# Reading a nanobody interface around H11 of a histidine kinase domain

H11 is the residue to find first on this target. It lies on a helix of a bacterial histidine kinase dimerisation/phosphoacceptor domain, the kind of domain in which a conserved histidine carries the phosphate during signalling. The surface around it is mixed. H8, E12, N14 and N15 make one end polar, while I17, T18, G19, L21, G22, Y23, Q25 and L26 continue along the helix with more greasy character. N48, A51, D52 and K55 come from a helical stretch later in the chain and bring both charge and polarity.

The binder is a nanobody, a single antibody domain that usually meets its target through three loops, CDR1, CDR2 and CDR3. Both chains are numbered sequentially from their first residue, not by an antibody scheme.

Target: MDINIVRHCLHELNNYITGILGYSQLLAKKEMPEDIKTMVEKINLAANKAADAAKKILAEIHNNNERG

Starting nanobody: QVQLQESGGGLVQPGGSLRLSCAASGRTFSDAEASWFRQAPGKEREFVATAGSGGSYTFYADSVQGRFTVSRDNAKNTVYLQMNSLKPEDTAVYYCAIMAQTETGTYYVYWGQGTQVTVSS

This is the structural model for those sequences.
């Protein structure tokens, strides 16, 4: 497994997550029907969980990359 | 509380260079990912570049690879985007975005208000 390729893919994933979080936050500030607002909140929650998972993987790769 | 202020945009000829700055206040962001996005008229906001926390990595969209350089100065709480070999296609409003954890541990994205870059002869 090439750890540098995996690291780059995870950073790319984080960039997409940044966009999803950012846009869902902007949407949440707009006036909208309650059912749409609920969907936006669920998108934000899912993106937040994805960000947390990606960060945990990056931290694990960093710790294991000590050997190479 | 947290504010991001972009600067350095302007009008430049094709092949020219600009350096954008994103100064953050209200909080230190040395441990956060900082990114640049751009939005051309009538198009979706798209990713440009990322500077990782603590300067650990950089990542670029294919369309700007080799021409743009993102960097950060943690002492000034500022992120930079050096744009070289500019093309008309780079014309857009450029936004700074910082993804950081809140006090409750959730991730939040702070956006700047944007700075206009126009590449035209």
């Amino acid at each position: 497994m090439d750890i540098n390729i995996v690291r780059h893919c995870l950073h790319e994933l984080n960039n997409y997550i940044t966009g999803i979080l950012g846009y869902s936050q902007l949407l949440a500030k707009k006036e909208m029907p309650e059912d749409i607002k609920t969907m936006v909140e669920k998108i934000n929650l899912a993106a937040n969980k994805a960000a947390d998972a990606a960060k945990k993987i990056l931290a694990e790769i960093h710790n294991n990359n000590e050997r190479g | 509380q947290v504010q991001l202020q972009e600067s350095g945009g302007g009008l430049v000829q094709p092949g020219g260079s600009l350096r954008l700055s994103c100064a953050a206040s209200g909080r230190t962001f040395s441990d956060a990912e900082a990114s640049w996005f751009r939005q051309a008229p009538g198009k979706e906001r798209e990713f440009v570049a990322t500077a990782g926390s603590g300067g650990s990595y950089t990542f670029y969209a294919d369309s700007v690879q080799g021409r743009f350089t993102v960097s950060r100065d943690n002492a000034k709480n500022t992120v930079y985007l050096q744009m070289n070999s500019l093309k008309p296609e780079d014309t857009a409003v450029y936004y700074c975005a910082i993804m950081a954890q809140t006090e409750t541990g959730t991730y939040y994205v702070y956006w700047g208000q944007g700075t206009q870059v126009t590449v035209s002869s």

Everything here, structures and outcomes alike, was computed rather than measured. Each trial was compared with the working design of that moment, and a mutation was carried forward only if it ranked higher. The model could not place the starting nanobody on the target with confidence, so wherever contacts are missing below, the explanations rest on side-chain chemistry alone.

## CDR2 and the end of CDR3

Trial 1 was F59L, near the end of CDR2. The mutation was predicted to be tolerated, ranking about level with the starting nanobody, which remained the working design. Leucine gives up the aromatic ring of phenylalanine but stays bulky and nonpolar. That shared greasy character may be why the exchange mattered so little, though no reliable contacts were available to check the idea.

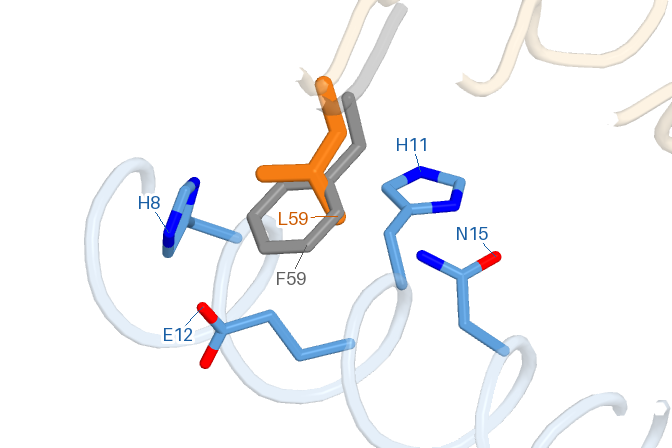
Close-up of F59L, with the old side chain in gray, the new one in orange and target residues H8, H11, E12 and N15 in blue. Only one of the repeated predictions is pictured each time, with dashes for its possible hydrogen bonds; the text follows the consensus of the predictions, so the two can differ.

Trial 2 moved to the far end of CDR3 with V109R. The predicted effect was negative, and V109 was kept. Valine is compact and nonpolar; arginine is long and positively charged. A likely reading is that this position does not welcome a charge, but the contacts on either side of the change were not resolved.

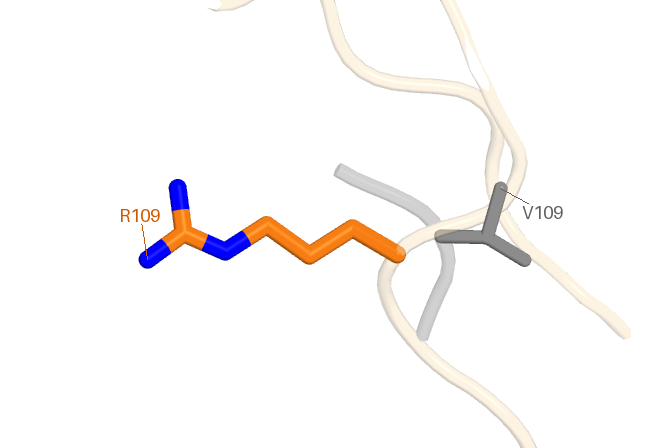
Close-up of V109R, with the old binder laid onto the new pose; no target residue is close enough to be drawn.

Trial 3 was S53T, in the middle of CDR2. It was predicted to be harmless: the ranking hardly moved, and the working design stayed as it was. Threonine keeps the hydroxyl group of serine and adds only one methyl group, so a small effect is unsurprising. The result shows that the extra methyl could be accommodated, not that it gained anything.

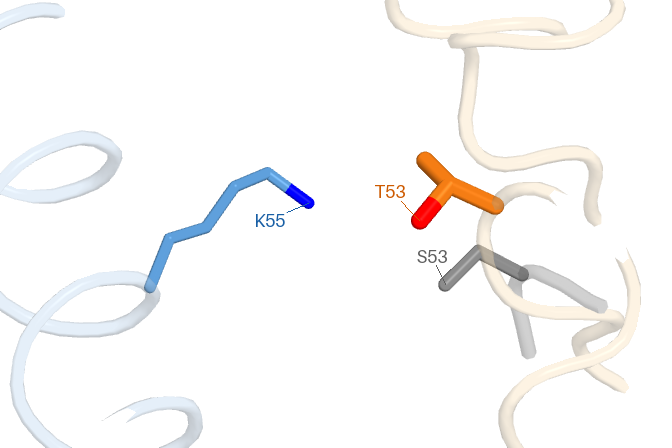
Close-up of S53T, with target residue K55 drawn.

Trial 4 was Y108E, in CDR3 beside V109. This mutation ranked lower than the working design and was dropped. It replaced a large aromatic side chain, polar only at its tip, with a negatively charged one. The new charge is the simplest suspect, although the loss of the ring came with it and the trial cannot separate the two.

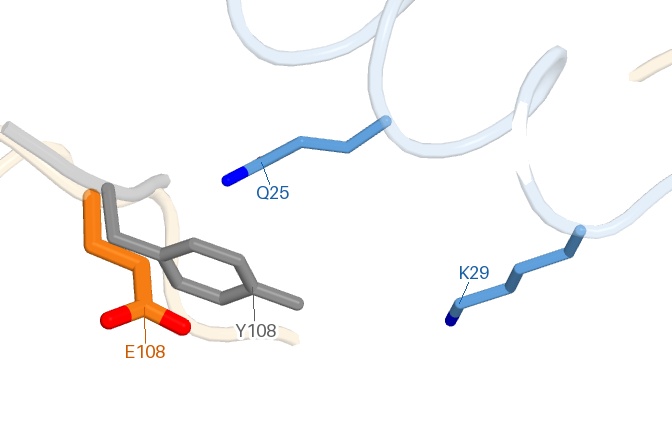
Close-up of Y108E, with target residues Q25 and K29 drawn.

Trial 5 changed two neighbours in CDR3 at once, Y108F/V109A. Together they were predicted to be damaging, so Y108 and V109 both remained. Phenylalanine keeps the ring of tyrosine and loses its hydroxyl, while alanine keeps valine's nonpolar nature and loses much of its bulk. Either loss could have contributed, and the pair does not reveal which one counted.

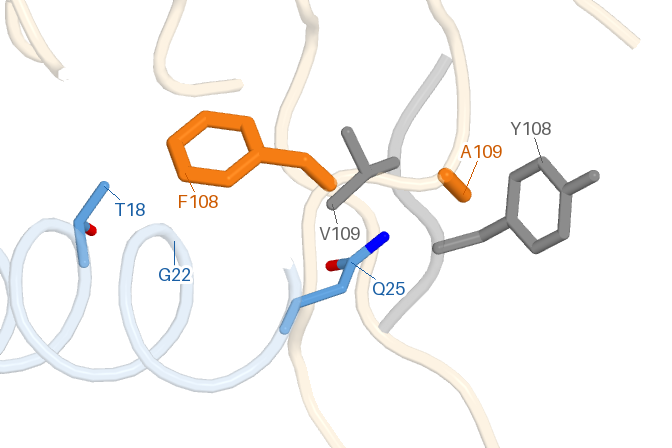
Close-up of Y108F/V109A, with the old binder laid onto the new pose and target residues T18, G22 and Q25 drawn.

Trial 6 tested V109G by itself. The predicted effect was again negative, and the mutation was not carried forward. Glycine has no side chain beyond a hydrogen, so the position lost all of valine's nonpolar surface. This trial isolates position 109 and suggests that valine's side chain does useful work there. Glycine also makes a backbone more flexible, which may have added to the cost.

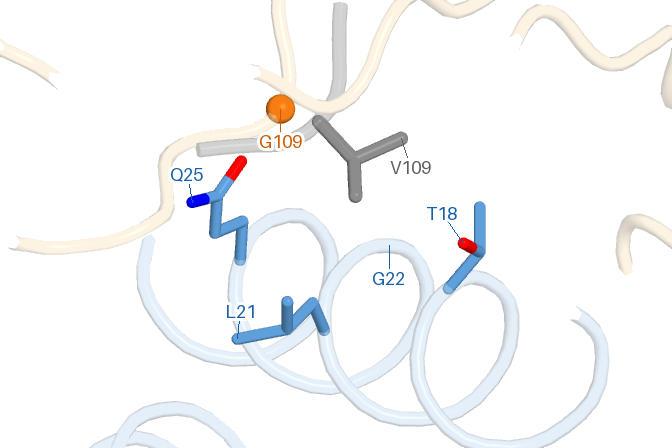
Close-up of V109G, with target residues T18, L21, G22 and Q25 drawn.

## Y107 and the loops around it

Trial 7 was Y107Q, two positions before V109 in CDR3. It was predicted to be harmful, and the working design kept its tyrosine. Glutamine can form hydrogen bonds, as tyrosine can, but it has no aromatic ring. The likeliest inference is that the ring matters here, since polarity alone did not make up for its absence.

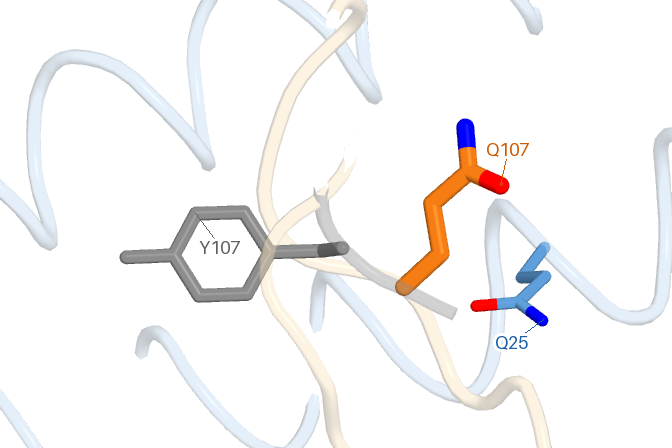
Close-up of Y107Q, with the old binder laid onto the new pose and target residue Q25 drawn.

Trial 8 put a purely nonpolar side chain at the same place with Y107I. This version also ranked lower, leaving Y107 in the working design. Isoleucine is greasy and fairly bulky, yet it has neither a flat ring nor a polar group. Set beside the glutamine trial, the outcome hints that general greasiness is no better a substitute for tyrosine than polarity is.

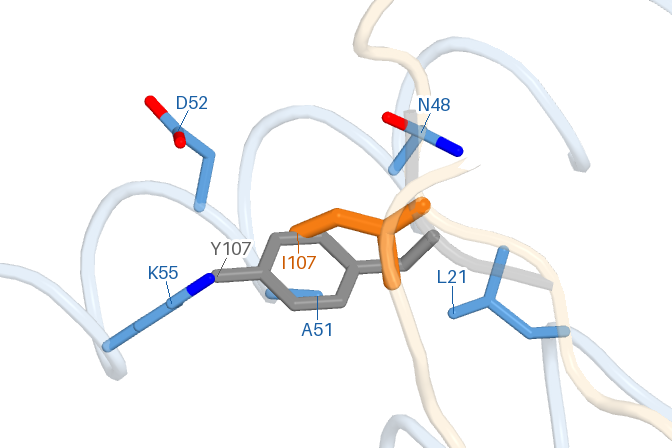
Close-up of Y107I, with target residues L21, N48, A51, D52 and K55 drawn.

Trial 9 returned to CDR2 with F59W. The mutation was predicted to be tolerated, with a ranking close to that of the working design, which did not change. Tryptophan is larger than phenylalanine but is also aromatic and mostly nonpolar. Since leucine had given much the same result, position 59 appears fairly relaxed about the size and shape of a greasy side chain.

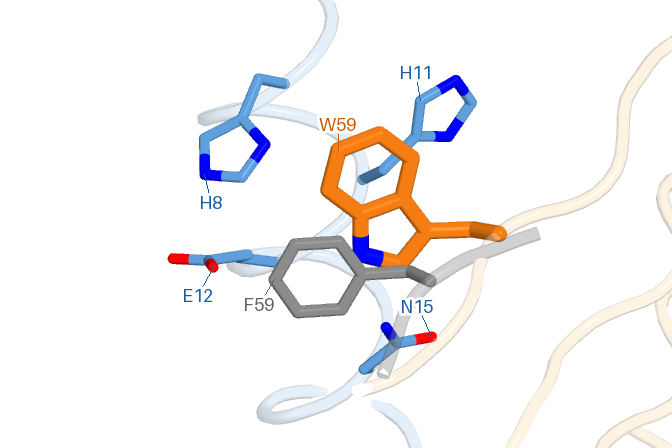
Close-up of F59W, with target residues H8, H11, E12 and N15 drawn.

Trial 10 combined a change at the end of CDR1 with one in CDR3, S35E/Y108T. The predicted effect of the pair was negative, and neither mutation was kept. Glutamate brought a charge and more bulk to a position that had held a small serine. Threonine, meanwhile, removed the aromatic ring at 108. Both are plausible causes, but they were never separated.

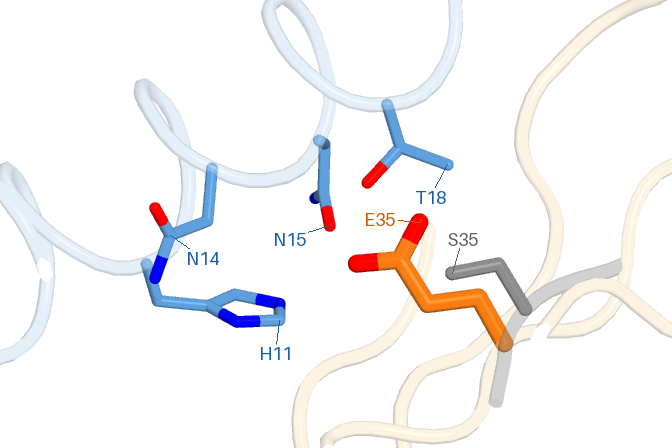
Close-up of S35E, with target residues H11, N14, N15 and T18 drawn.

Trial 11 joined the two ends of CDR3 in A97R/Y108Q. This combination ranked lower as well, and the working design went on with A97 and Y108. Arginine is far larger than alanine and carries a positive charge, which could be awkward at the base of the loop. Glutamine again replaced an aromatic residue with a polar chain. The blame cannot be divided between them.

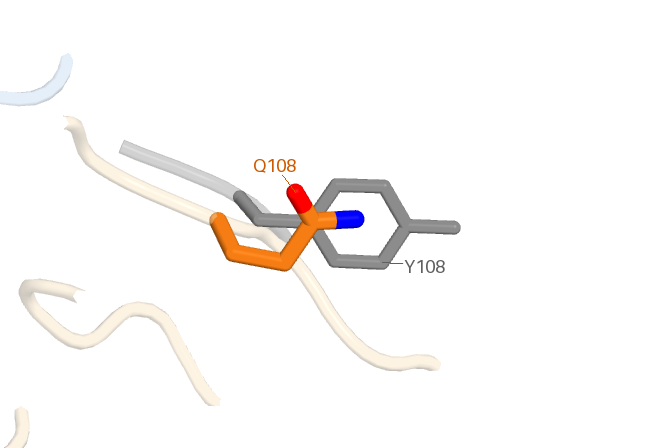
Close-up of Y108Q, with the old binder laid onto the new pose; no target residue is close enough to be drawn.

Trial 12 was V109T, a subtle change by shape. Even so, it was predicted to be damaging and was set aside. Threonine and valine are nearly the same size and both branch close to the backbone; the main difference is that threonine has a hydroxyl where valine has a methyl. That makes this an instructive comparison, because it suggests that position 109 wants a nonpolar surface as well as the right bulk.

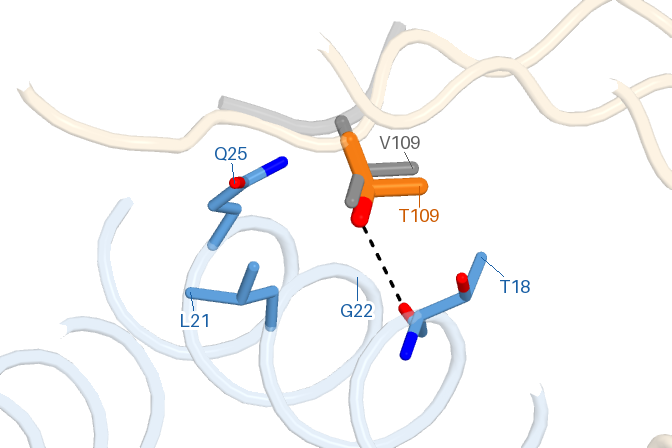
Close-up of V109T, with target residues T18, L21, G22 and Q25 drawn.

Trial 13 paired a CDR2 change with a CDR3 change, F59P/V109H. Together they were predicted to be harmful, and F59 and V109 stayed in place. Proline restricts the backbone and removes the aromatic side chain at 59, while histidine puts a larger, polar ring at 109. The histidine result fits the idea of a nonpolar preference at 109, but the proline may be at fault too.

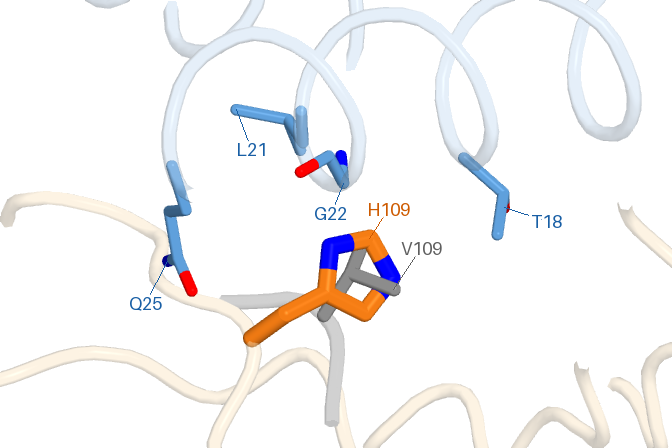
Close-up of V109H, with target residues T18, L21, G22 and Q25 drawn.

Trial 14 gave position 109 a negative charge with V109E. It ranked lower, and the working design was unchanged. Arginine had already tested a positive charge at this site, so the sign of the charge does not seem to be the issue. More probably, any charged side chain is a poor replacement for valine's small nonpolar one.

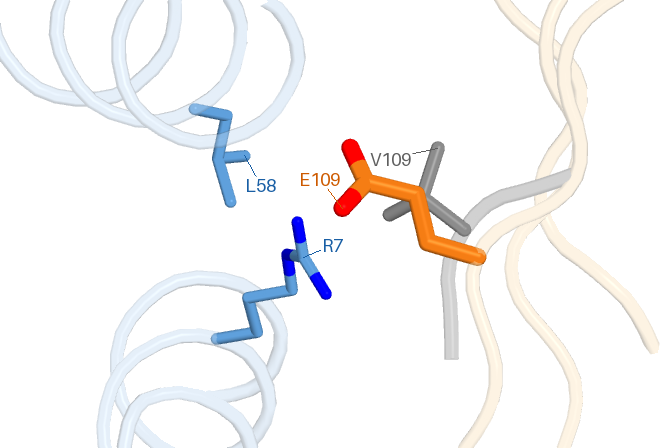
Close-up of V109E, with the old binder laid onto the new pose and target residues R7 and L58 drawn.

Trial 15 was Y107V. The predicted effect was negative, so tyrosine survived here once more. Valine is smaller than isoleucine and equally nonpolar, and it too lacks a ring. The result repeats the lesson of the isoleucine trial: a branched greasy side chain does not appear to replace what the tyrosine offers.

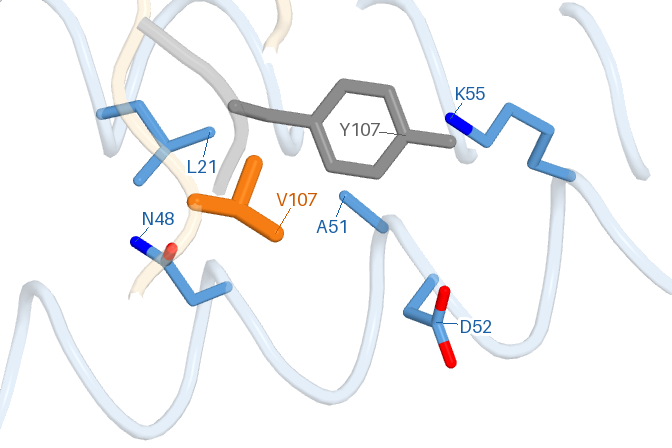
Close-up of Y107V, with target residues L21, N48, A51, D52 and K55 drawn.

Trial 16 tried Y107R, a long side chain with a positive charge. It was predicted to be damaging and was not carried forward. Arginine can reach far and form hydrogen bonds, but it is not aromatic. Glutamine, isoleucine, valine and arginine differ widely in size and polarity, and the missing ring is the plainest feature they share.

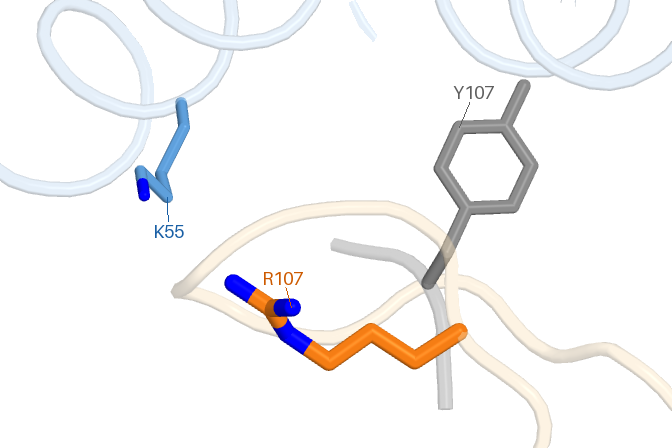
Close-up of Y107R, with the old binder laid onto the new pose and target residue K55 drawn.

## Position 33 in CDR1

Trial 17 was E33N, in CDR1. The mutation ranked far higher than the working design, a large predicted gain, and N33 was carried forward. The glutamate's contacts had not been resolved, so no direct comparison of old and new is possible. In the new model, N33 made only slight contact with the target's H11 and N14. Asparagine is shorter than glutamate and uncharged but still polar, which may suit this polar patch better. Even so, such a light touch does not explain an effect of this size.

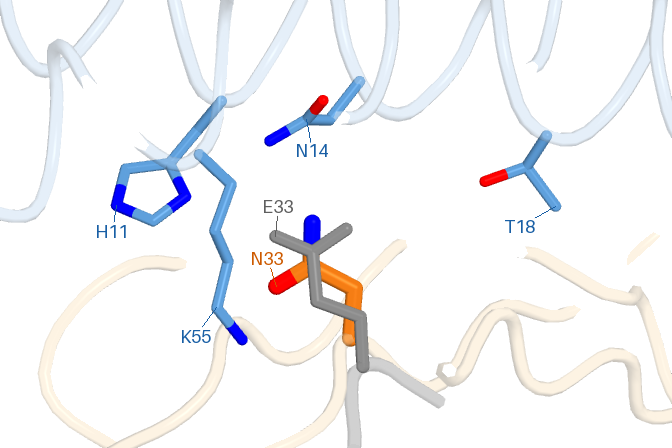
Close-up of E33N, with target residues H11, N14, T18 and K55 drawn.

## CDR3 between the two helical stretches

Trial 18 was Y107W, made in the design that now carried N33. It was predicted to be advantageous, a plain gain, and W107 joined the working design. Before the change, the backbone of Y107 hydrogen-bonded to the target's N48, while its side chain rested against A51 and D52. With tryptophan, the backbone bond to N48 remained, the side chain lay against N48, A51 and K55, and a hydrogen bond to D52 appeared. A larger aromatic surface that can also hydrogen-bond plausibly suits this mixture of small, polar and charged residues. There was a cost nearby, as the binder's M99 lost its contact with A51.

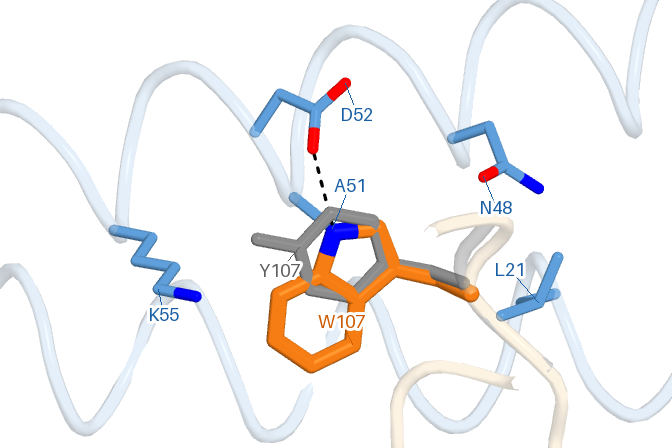
Close-up of Y107W, with target residues L21, N48, A51, D52 and K55 drawn.

Trial 19 changed two CDR3 residues together, M99L/Y108V, with N33 and W107 already in place. The pair ranked higher, another plain predicted gain, and both mutations were carried forward. M99 had been set against the target's I17, T18 and L21; L99 instead met N14. Y108 had lain against Q25, whereas V108 only grazed L21 and Q25. Elsewhere, the binder's Y57 gave up its contact with R7. On paper this looks like a loss of contact, so the modelled interface does not explain the improvement. Both new side chains are compact and nonpolar, which may ease the fit of the loop, but that is a guess, and the gain cannot be assigned to either one.

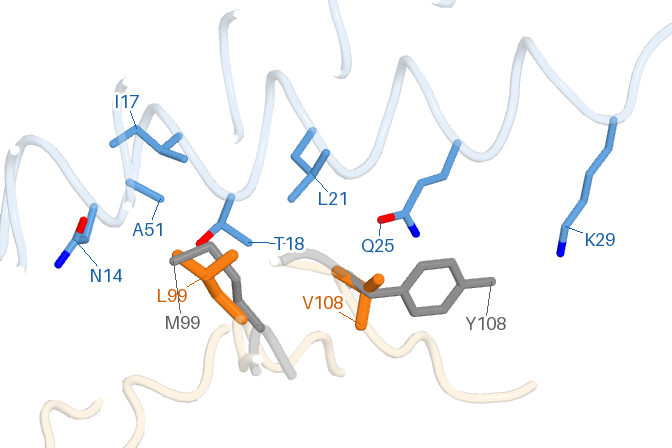
Close-up of M99L/Y108V, with target residues N14, I17, T18, L21, Q25, K29 and A51 drawn.

## The complete interface

The best design overall was the one left after trial 19. It differs from the starting nanobody by E33N, Y107W, M99L and Y108V, and it ranked far higher than that start. Its modelled interface deserves moderate confidence, no more.

Final nanobody: QVQLQESGGGLVQPGGSLRLSCAASGRTFSDANASWFRQAPGKEREFVATAGSGGSYTFYADSVQGRFTVSRDNAKNTVYLQMNSLKPEDTAVYYCAILAQTETGTWVVYWGQGTQVTVSS

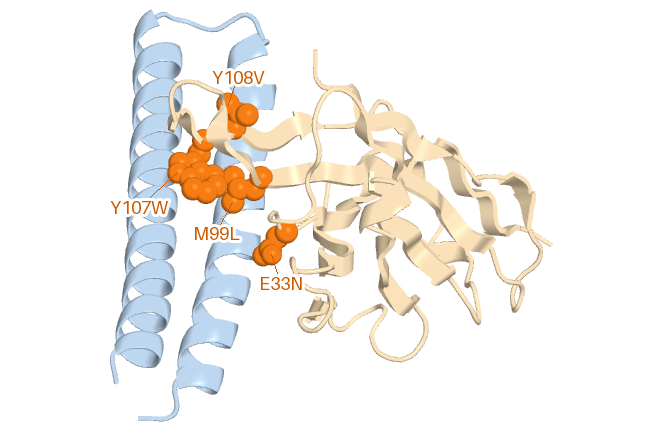
The whole final complex, with the target in pale blue, the binder in pale orange and the side chains that differ from the start shown as orange spheres.

## What this target wants from a binder

The predictions favor a CDR3 that reaches both helical stretches of the target. Position 107 is the clearest case. It wants an aromatic side chain, with tryptophan ahead of tyrosine, to cover N48, A51 and K55 and hydrogen-bond to D52. Glutamine, isoleucine, valine and arginine all ranked lower than tyrosine there, so neither charge, polarity nor greasiness without a ring looks like a good substitute.

Position 109 favors valine. In the final model it sits against T18, L21 and G22, a mostly nonpolar patch, and its backbone hydrogen-bonds to Q25. Arginine, glutamate, glycine and threonine each ranked lower as single changes. Alanine and histidine also appeared in losing designs, but each came with a second mutation, so the case against them is weaker. The advice is to keep this side chain compact, branched and nonpolar, and to avoid charge.

At position 33, near H11 and N14, asparagine is strongly favored over glutamate. No other residue was tried there, so the preference may be for asparagine itself or simply for losing the charge. Positions 99 and 108 favor leucine and valine as a pair, with the credit unassigned. At 108, glutamate was unfavorable by itself, while phenylalanine, threonine and glutamine were tested only alongside other changes.

CDR2 looks more forgiving where it was tested. Leucine and tryptophan were both tolerated at 59, as was threonine at 53; proline at 59 remains unsettled because it was tried only together with V109H.

Several other binder residues support the final model but were never varied, so their value is inferred from contacts alone. In CDR2, T50 hydrogen-bonds to N15, and Y57 does the same while lying against H8 and H11. Q101 in CDR3 hydrogen-bonds to K55. From the framework, F37 covers T18, W111 covers G22 and L26, and R45 rests on L26 while its backbone hydrogen-bonds to Y23. A sensible next design would leave these in place, offer polar or aromatic partners to the histidine and asparagine end, and keep compact greasy side chains for the T18 to G22 stretch.